Reshaping a minibinder against a bacterial folate pathway enzyme

The target is bacterial 2-amino-4-hydroxy-6-hydroxymethyldihydropteridine pyrophosphokinase: MNTAVIGLGSNISPQKNIKAAQDILSKEFNVLAESKFTKTKPVGPIKQPDFLNGAVLISTDLNQQKLKSKLAKIEKKLGRTSLTHHFGPRTIDLDILIFNGRVVEDDFYERDFVRKSVLELLPDLKY

The starting minibinder has 87 residues: SIEAIKEKIELIREDIALTEEQIENVEQDREEAKRIYEENGGKALPEVEEFLDEEQYEYEKSAFKEYIKLLRKMLKKYEKLLEEALQ

Predicted complex (target, then binder):
Amino acid sequence: MNTAVIGLGSNISPQKNIKAAQDILSKEFNVLAESKFTKTKPVGPIKQPDFLNGAVLISTDLNQQKLKSKLAKIEKKLGRTSLTHHFGPRTIDLDILIFNGRVVEDDFYERDFVRKSVLELLPDLKY
Amino acid sequence: SIEAIKEKIELIREDIALTEEQIENVEQDREEAKRIYEENGGKALPEVEEFLDEEQYEYEKSAFKEYIKLLRKMLKKYEKLLEEALQ
Repeated sequence: MNTAVIGLGSNISPQKNIKAAQDILSKEFNVLAESKFTKTKPVGPIKQPDFLNGAVLISTDLNQQKLKSKLAKIEKKLGRTSLTHHFGPRTIDLDILIFNGRVVEDDFYERDFVRKSVLELLPDLKY
Repeated sequence: SIEAIKEKIELIREDIALTEEQIENVEQDREEAKRIYEENGGKALPEVEEFLDEEQYEYEKSAFKEYIKLLRKMLKKYEKLLEEALQ
């Protein structure tokens, strides 16, 4: 039995797409807790709307690689359109931030909002 | 290789179709939000309010439309490469 913190982000219909992702995650995983969701500024060369970001804590029997694959299928189900070009619009991003108490995403160290969301869910995390 | 070019063409076509669906979804969601808003006496429920934001709506449509323009340019480029490779 594994635990993971999944980061969620969207800047296209973000309330709709975050809610849809939360609903699917709740049906497919044992969701133990959710962070607050907050507005964040986009980063990168292309102007974009602000993101809505947050995280969920889950338990699962899947290993990290299988979990990543399942999250990718959920993203596609939610209409993620950037299959061929890196800078296309993003209806939903689902990222593994923590797996079995281990930081697995560099954004945890680089972005305050990611770290705050993770520590809300795992206040005793060692990093 | 010819097969790699064909695979790229199919990925681009799929992305165009998905992006066109997203434009339609944005338009349908906005029209539904307007209807709900009017039926509720001009009150914006949390799940509806997001679709009533004109600036966000125009930005999302513009983003999808600009992405389709990029994809169509890429498609023409790869279709020409395939044509040349088959000669």

The site consists mostly of target loops, around Asn11 to Ser13, Lys47 to Pro49 and Gly79 to Pro89, with Gln15, Lys16 and Lys76 on adjoining helices. The binder meets it with helix 1, helix 2 and the loop between them. Structures and outcomes are computed, not measured, with each effect reflecting how a model rates the predicted interface.

1. What does p.Glu60Tyr do in binder helix 2? Prediction: binding is much weaker. Glu60 rests against target Ile12 and hydrogen-bonds to the backbone and side chain of Ser13. With tyrosine, no reliable pose emerges, suggesting that a bulky ring is a poor replacement for the carboxylate.

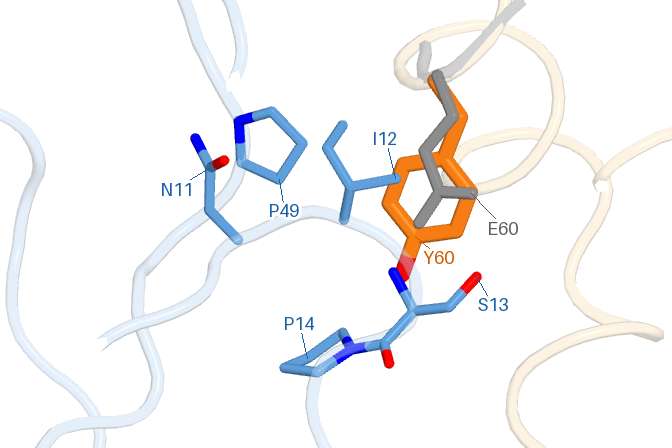
The p.Glu60Tyr site near target Ile12 and Ser13, with the old side chain gray, the new one orange and target residues blue. Only one of the repeated predictions is pictured each time, with dashes for its possible hydrogen bonds; the text counts only contacts that most of the models share.

2. Does p.Met74His, further along helix 2, matter? Prediction: affinity is essentially unchanged. Neither side chain makes lasting contact with the target. Binder Pro46 now meets target Gln15, without evident benefit.

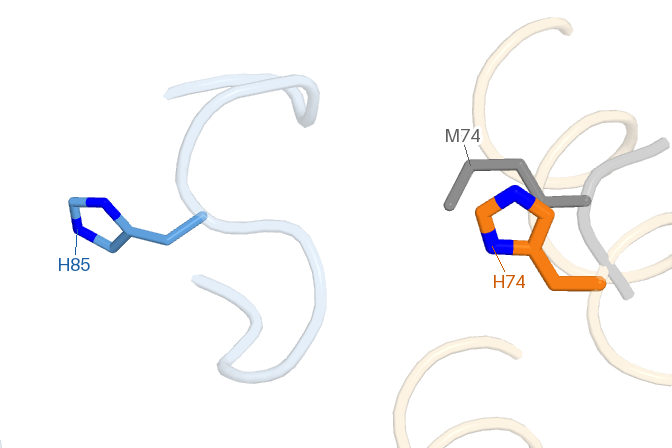
The p.Met74His substitution with target His85.

3. How does p.Glu60Val fare? Prediction: affinity falls, and the starting design remains the running best. The complex cannot be modelled with confidence. Valine is much smaller than tyrosine, so the shared problem may be the loss of glutamate's hydrogen bonding to target Ser13.

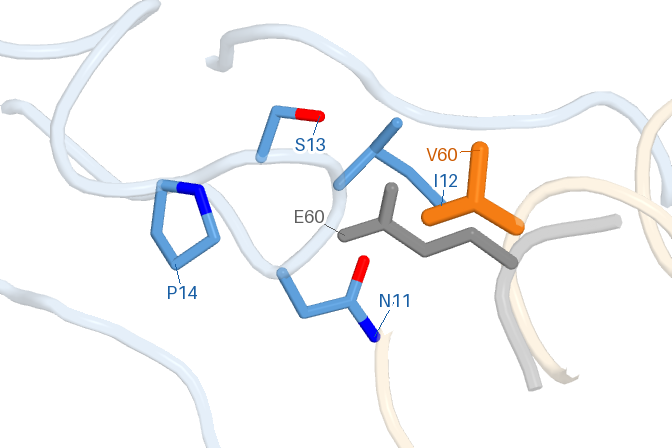
The p.Glu60Val substitution beside target Asn11 to Pro14.

4. What follows from p.Gln22Asn in helix 1? Prediction: binding is stronger, making this the running best. Both amides hydrogen-bond to the backbone of target Gly79, although only glutamine also presses against it. The shorter side chain may make that bond while giving up less freedom of movement.

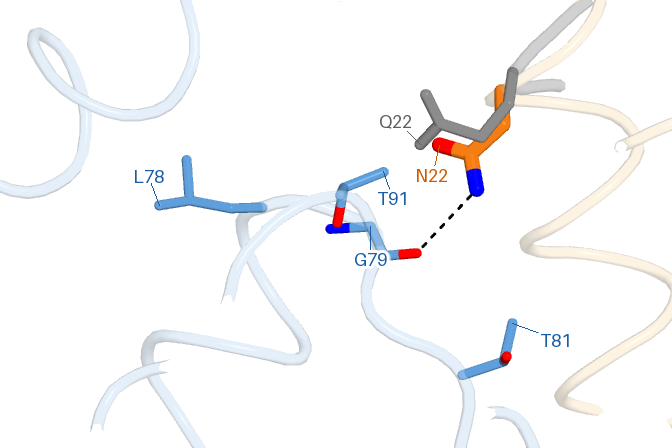
The p.Gln22Asn substitution near target Gly79 and Thr81.

5. What about p.Leu18Asp, one helical turn away? Prediction: the substitution is expected to reduce affinity. Leu18 lies against target Gly79 and Thr81, whereas aspartate forms a salt bridge with Lys76. That charge pair apparently cannot repay the lost nonpolar packing, even with binder Phe51 now touching target Ser13.

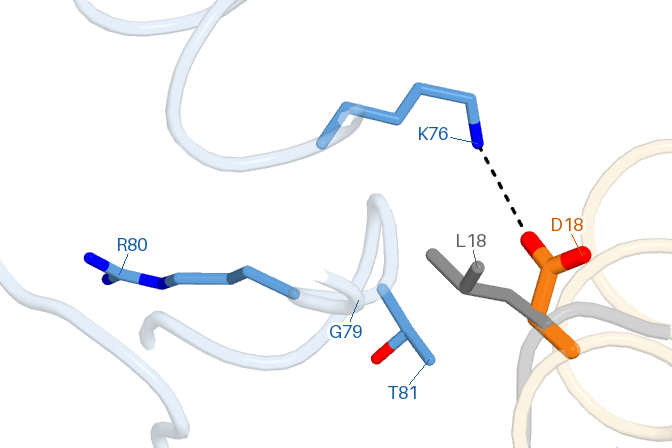
The p.Leu18Asp substitution among target Lys76, Gly79 and Thr81.

6. Does p.Leu70Ile in helix 2 make a difference? Prediction: affinity holds about level. Both isomers merely graze target Phe87, so their branching probably matters little here. Binder Tyr59 gains contact with target Gln48, but the substitution is not kept.

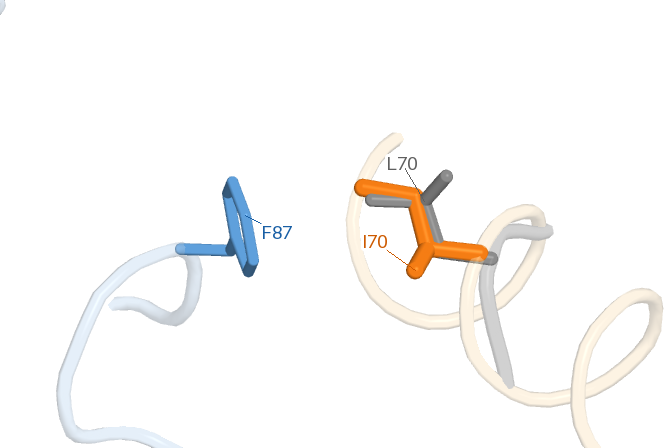
The p.Leu70Ile substitution beside target Phe87.

7. How do p.Leu18Met, p.Glu50Trp, p.Phe51Met and p.Tyr67Lys act together? Prediction: affinity falls sharply. In the running best, Leu18 covers target Gly79 and Thr81, loop residue Glu50 hydrogen-bonds to the target backbone at Gln15 and Lys16, and Phe51 leans on that lysine. Binder Tyr67 hydrogen-bonds to target Thr81 and lies over Gly88 and Pro89. The variant has no dependable pose, and no single substitution can be blamed.

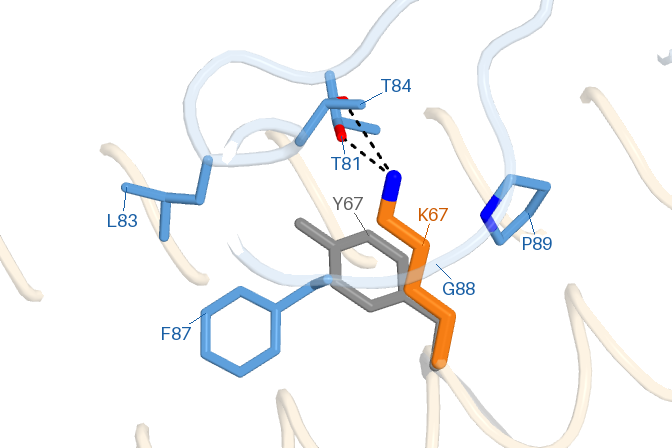
The p.Tyr67Lys substitution near target Thr81, Gly88 and Pro89.

8. What does p.Asn25Tyr bring to helix 1? Prediction: binding is weaker. Asparagine and tyrosine both only brush target Lys16, so the contacts leave this result unexplained.

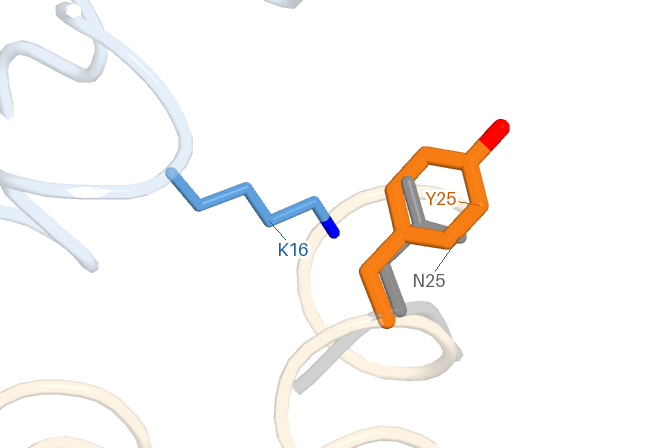
The p.Asn25Tyr substitution with target Lys16.

9. How does the interface respond to p.Phe64Tyr in helix 2? Prediction: affinity rises, and this becomes the running best. Either ring sits against target Ile12 and Pro89, but the surroundings shift. Binder Phe51 gains contact with target Ser13, while binder Tyr59 leaves target Ile12, meets Lys47 and hydrogen-bonds to the Gln48 backbone. Hydrogen bonds from binder Gln56 to target Asn11 and from binder Glu60 to the target Ser13 side chain disappear. The benefit may come from this resettling, since no bond to the added hydroxyl appears.

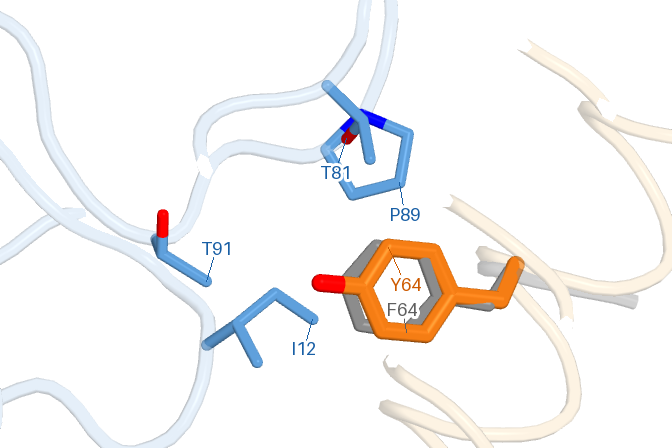
The p.Phe64Tyr substitution near target Ile12 and Pro89, with the old binder laid onto the new pose.

10. What happens with p.Ile2Val, at the start of helix 1? Prediction: binding is far weaker. Neither residue steadily touches the target, and the only new contact is between binder Tyr67 and target Phe87. The contacts do not account for so large a loss.

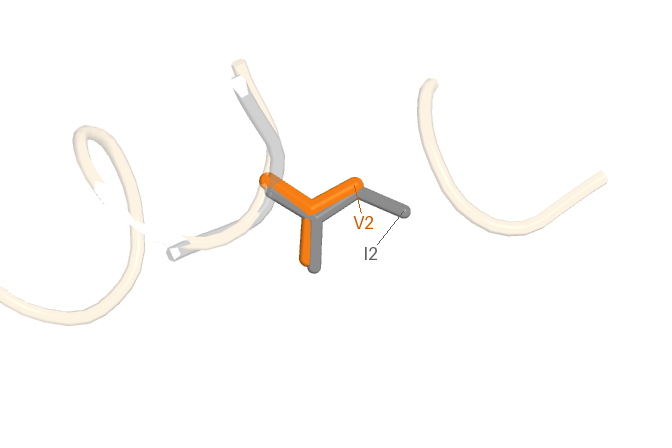
The p.Ile2Val substitution, with the old binder laid onto the new pose and no target residue close enough to draw.

11. What is the joint effect of p.Ile36Val, p.Tyr37Leu, p.Tyr59Leu and p.Leu70Ile? Prediction: the set is expected to enhance affinity, and all four enter the running best. Positions 36 and 37 in helix 1 stay off the interface. Leu59 keeps tyrosine's packing along target Lys47 to Pro49, without the hydrogen bond to Gln48. Position 70 moves from target His85 to the hydrophobic Ile46 and Phe87, while binder Glu66 and Tyr67 pick up target Ile46 and Thr81, respectively. A closer nonpolar fit is plausible, but the credit cannot be divided, and p.Leu70Ile alone is neutral in design 6.

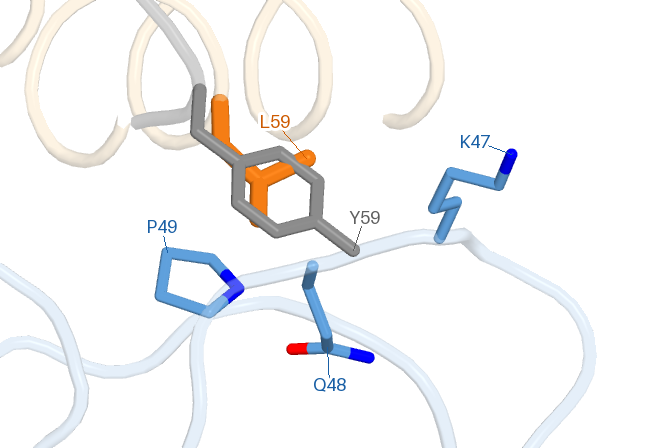
The p.Tyr59Leu substitution alongside target Lys47, Gln48 and Pro49.

12. Where do p.Leu18Ser, p.Thr19Tyr, p.Glu50Thr and p.Ala63Tyr lead? Prediction: affinity falls steeply. The binder's placement becomes uncertain. Shorter side chains may forfeit Leu18's packing and Glu50's bonds to the target backbone. The new rings may also crowd the interface, since Thr19 skims target Thr81 and the small Ala63 already touches target Gln48 and Pro89.

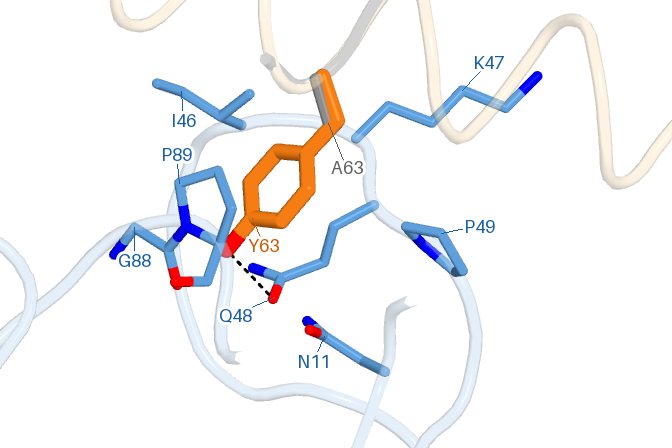
The p.Ala63Tyr substitution near target Gln48, Pro49 and Pro89.

13. Does p.Arg72Lys in helix 2 shift the balance? Prediction: binding stays about the same. The positive charge is preserved, and neither residue engages the target consistently. Binder Leu71 loses touch with target Leu83 at no clear cost, and the running best keeps Arg72.

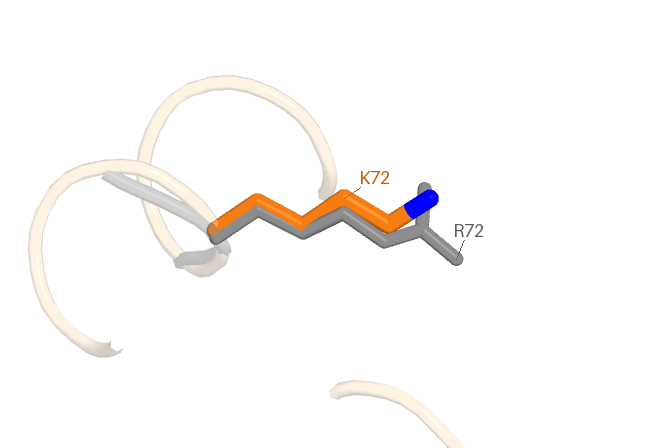
The p.Arg72Lys substitution, with no target residue near enough to show.

14. What comes of p.Asp15His, p.Asp29Glu, p.Glu50Val and p.Glu60Trp? Prediction: the combination is expected to reduce affinity greatly. Beforehand, Asp29 forms a salt bridge with target Lys16, and the other acids hydrogen-bond to the target backbone: Asp15 at Ser82 and Leu83, Glu50 at Gln15 and Lys16, and Glu60 at Ser13. Afterwards there is no trustworthy pose. Losing those backbone-binding carboxylates is a likely cause, though their effects cannot be separated.

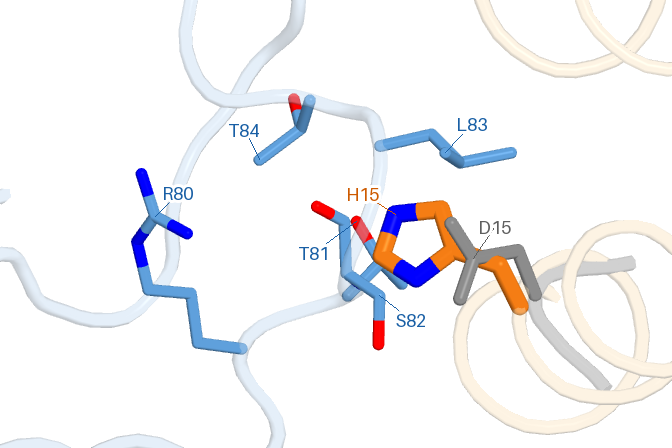
The p.Asp15His substitution near target Thr81 to Leu83, with the variant laid onto the earlier design's pose.

15. How does a design with p.Glu14Phe, p.Val26Met, p.Glu50Asp and p.Tyr64Phe compare? Prediction: binding is much weaker. Position 14 trades a glancing contact with target Lys76 for packing against Leu83, and position 26 loses its light touch on target Ile12 and Ser13. The shorter Asp50 bonds to the target backbone at Gln15 but no longer at Lys16, while Phe64 reverses design 9. Binder Asp15 also swaps its bond to target Ser82 for bonds to Thr84. Any of these shifts could contribute.

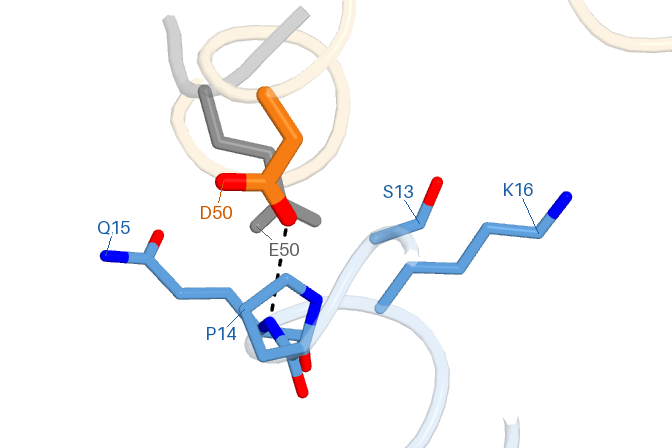
The p.Glu50Asp substitution beside target Ser13 to Lys16.

16. What is the effect of p.Gln28Ala in helix 1? Prediction: affinity is much the same, and Gln28 stays. Neither residue has a stable partner on the target, which probably explains the tolerance. Elsewhere, binder Glu60 gains contact with target Pro49 and binder Phe51 loses target Ser13.

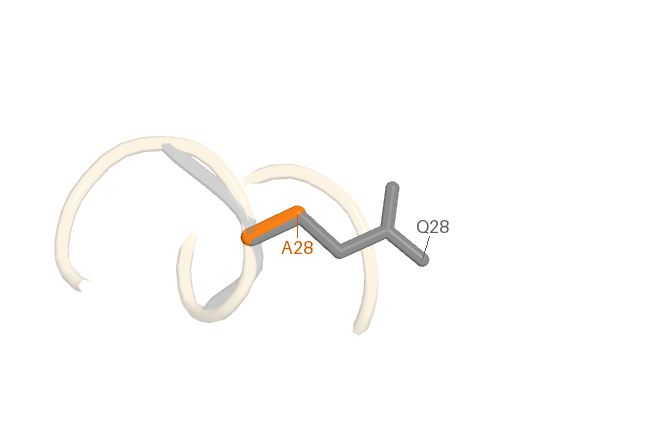
The p.Gln28Ala substitution, with no target residue within drawing range.

17. What results from p.Asp15Ser, p.Phe51Asp, p.Ala63Glu and p.Tyr64Lys? Prediction: affinity falls a long way. The binder adopts a different pose, in which none of these positions holds on to the target. Asp15's backbone bonds are gone, and charges replace side chains that lay against target Ile12, Ser13, Lys16, Gln48 and Pro89. Burying those charges may be too costly in the original pose.

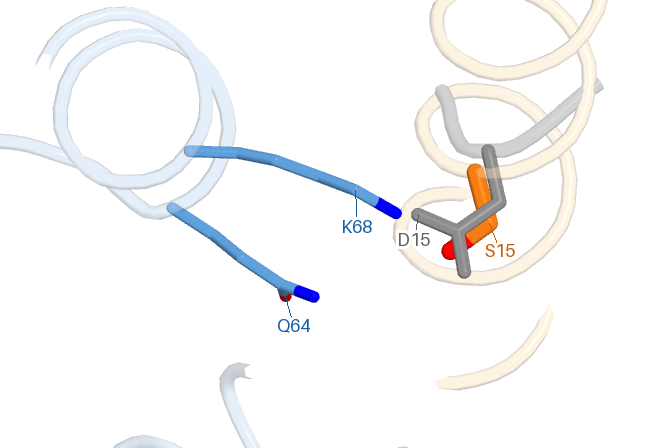
The p.Asp15Ser substitution with target Gln64 and Lys68, the old binder laid onto the new pose.

The overall best is design 11, with a confidently modelled interface and far stronger predicted binding than the start. It carries p.Gln22Asn, p.Ile36Val, p.Tyr37Leu, p.Tyr59Leu, p.Phe64Tyr and p.Leu70Ile.

Its sequence is: SIEAIKEKIELIREDIALTEENIENVEQDREEAKRVLEENGGKALPEVEEFLDEEQYELEKSAYKEYIKILRKMLKKYEKLLEEALQ

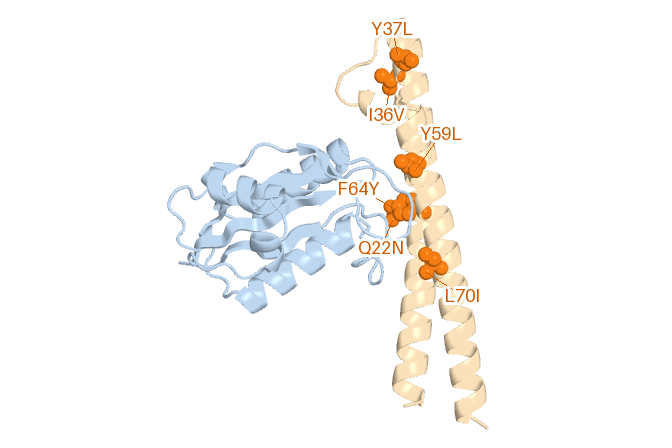
The whole final complex, with the target pale blue, the binder pale orange and side chains that differ from the start as orange spheres.

For this target, the predictions favor a binder that offers hydrogen bonds to exposed backbone: Asp15 to target Ser82 and Leu83, Glu50 to target Gln15 and Lys16, Glu60 to target Ser13, and the short amide of Asn22 to target Gly79. Binder Asp29 adds a salt bridge to target Lys16. Single substitutions support the choices at 22 and 60, while the others rest on contacts and grouped changes.

Around these bonds, the predictions favor nonpolar and aromatic packing: Leu18 on target Gly79 and Thr81, Leu59 along target Lys47 to Pro49, and Ile70 against target Ile46 and Phe87. A small Ala63 and the rings of Tyr64 and Tyr67 gather around target Pro89. The changes to avoid are replacing Glu60, trading Leu18 for an acid and, less certainly, enlarging Ala63 or putting charges at the aromatic positions. Valine at 2 and tyrosine at 25 are also disfavored, for reasons the contacts do not reveal.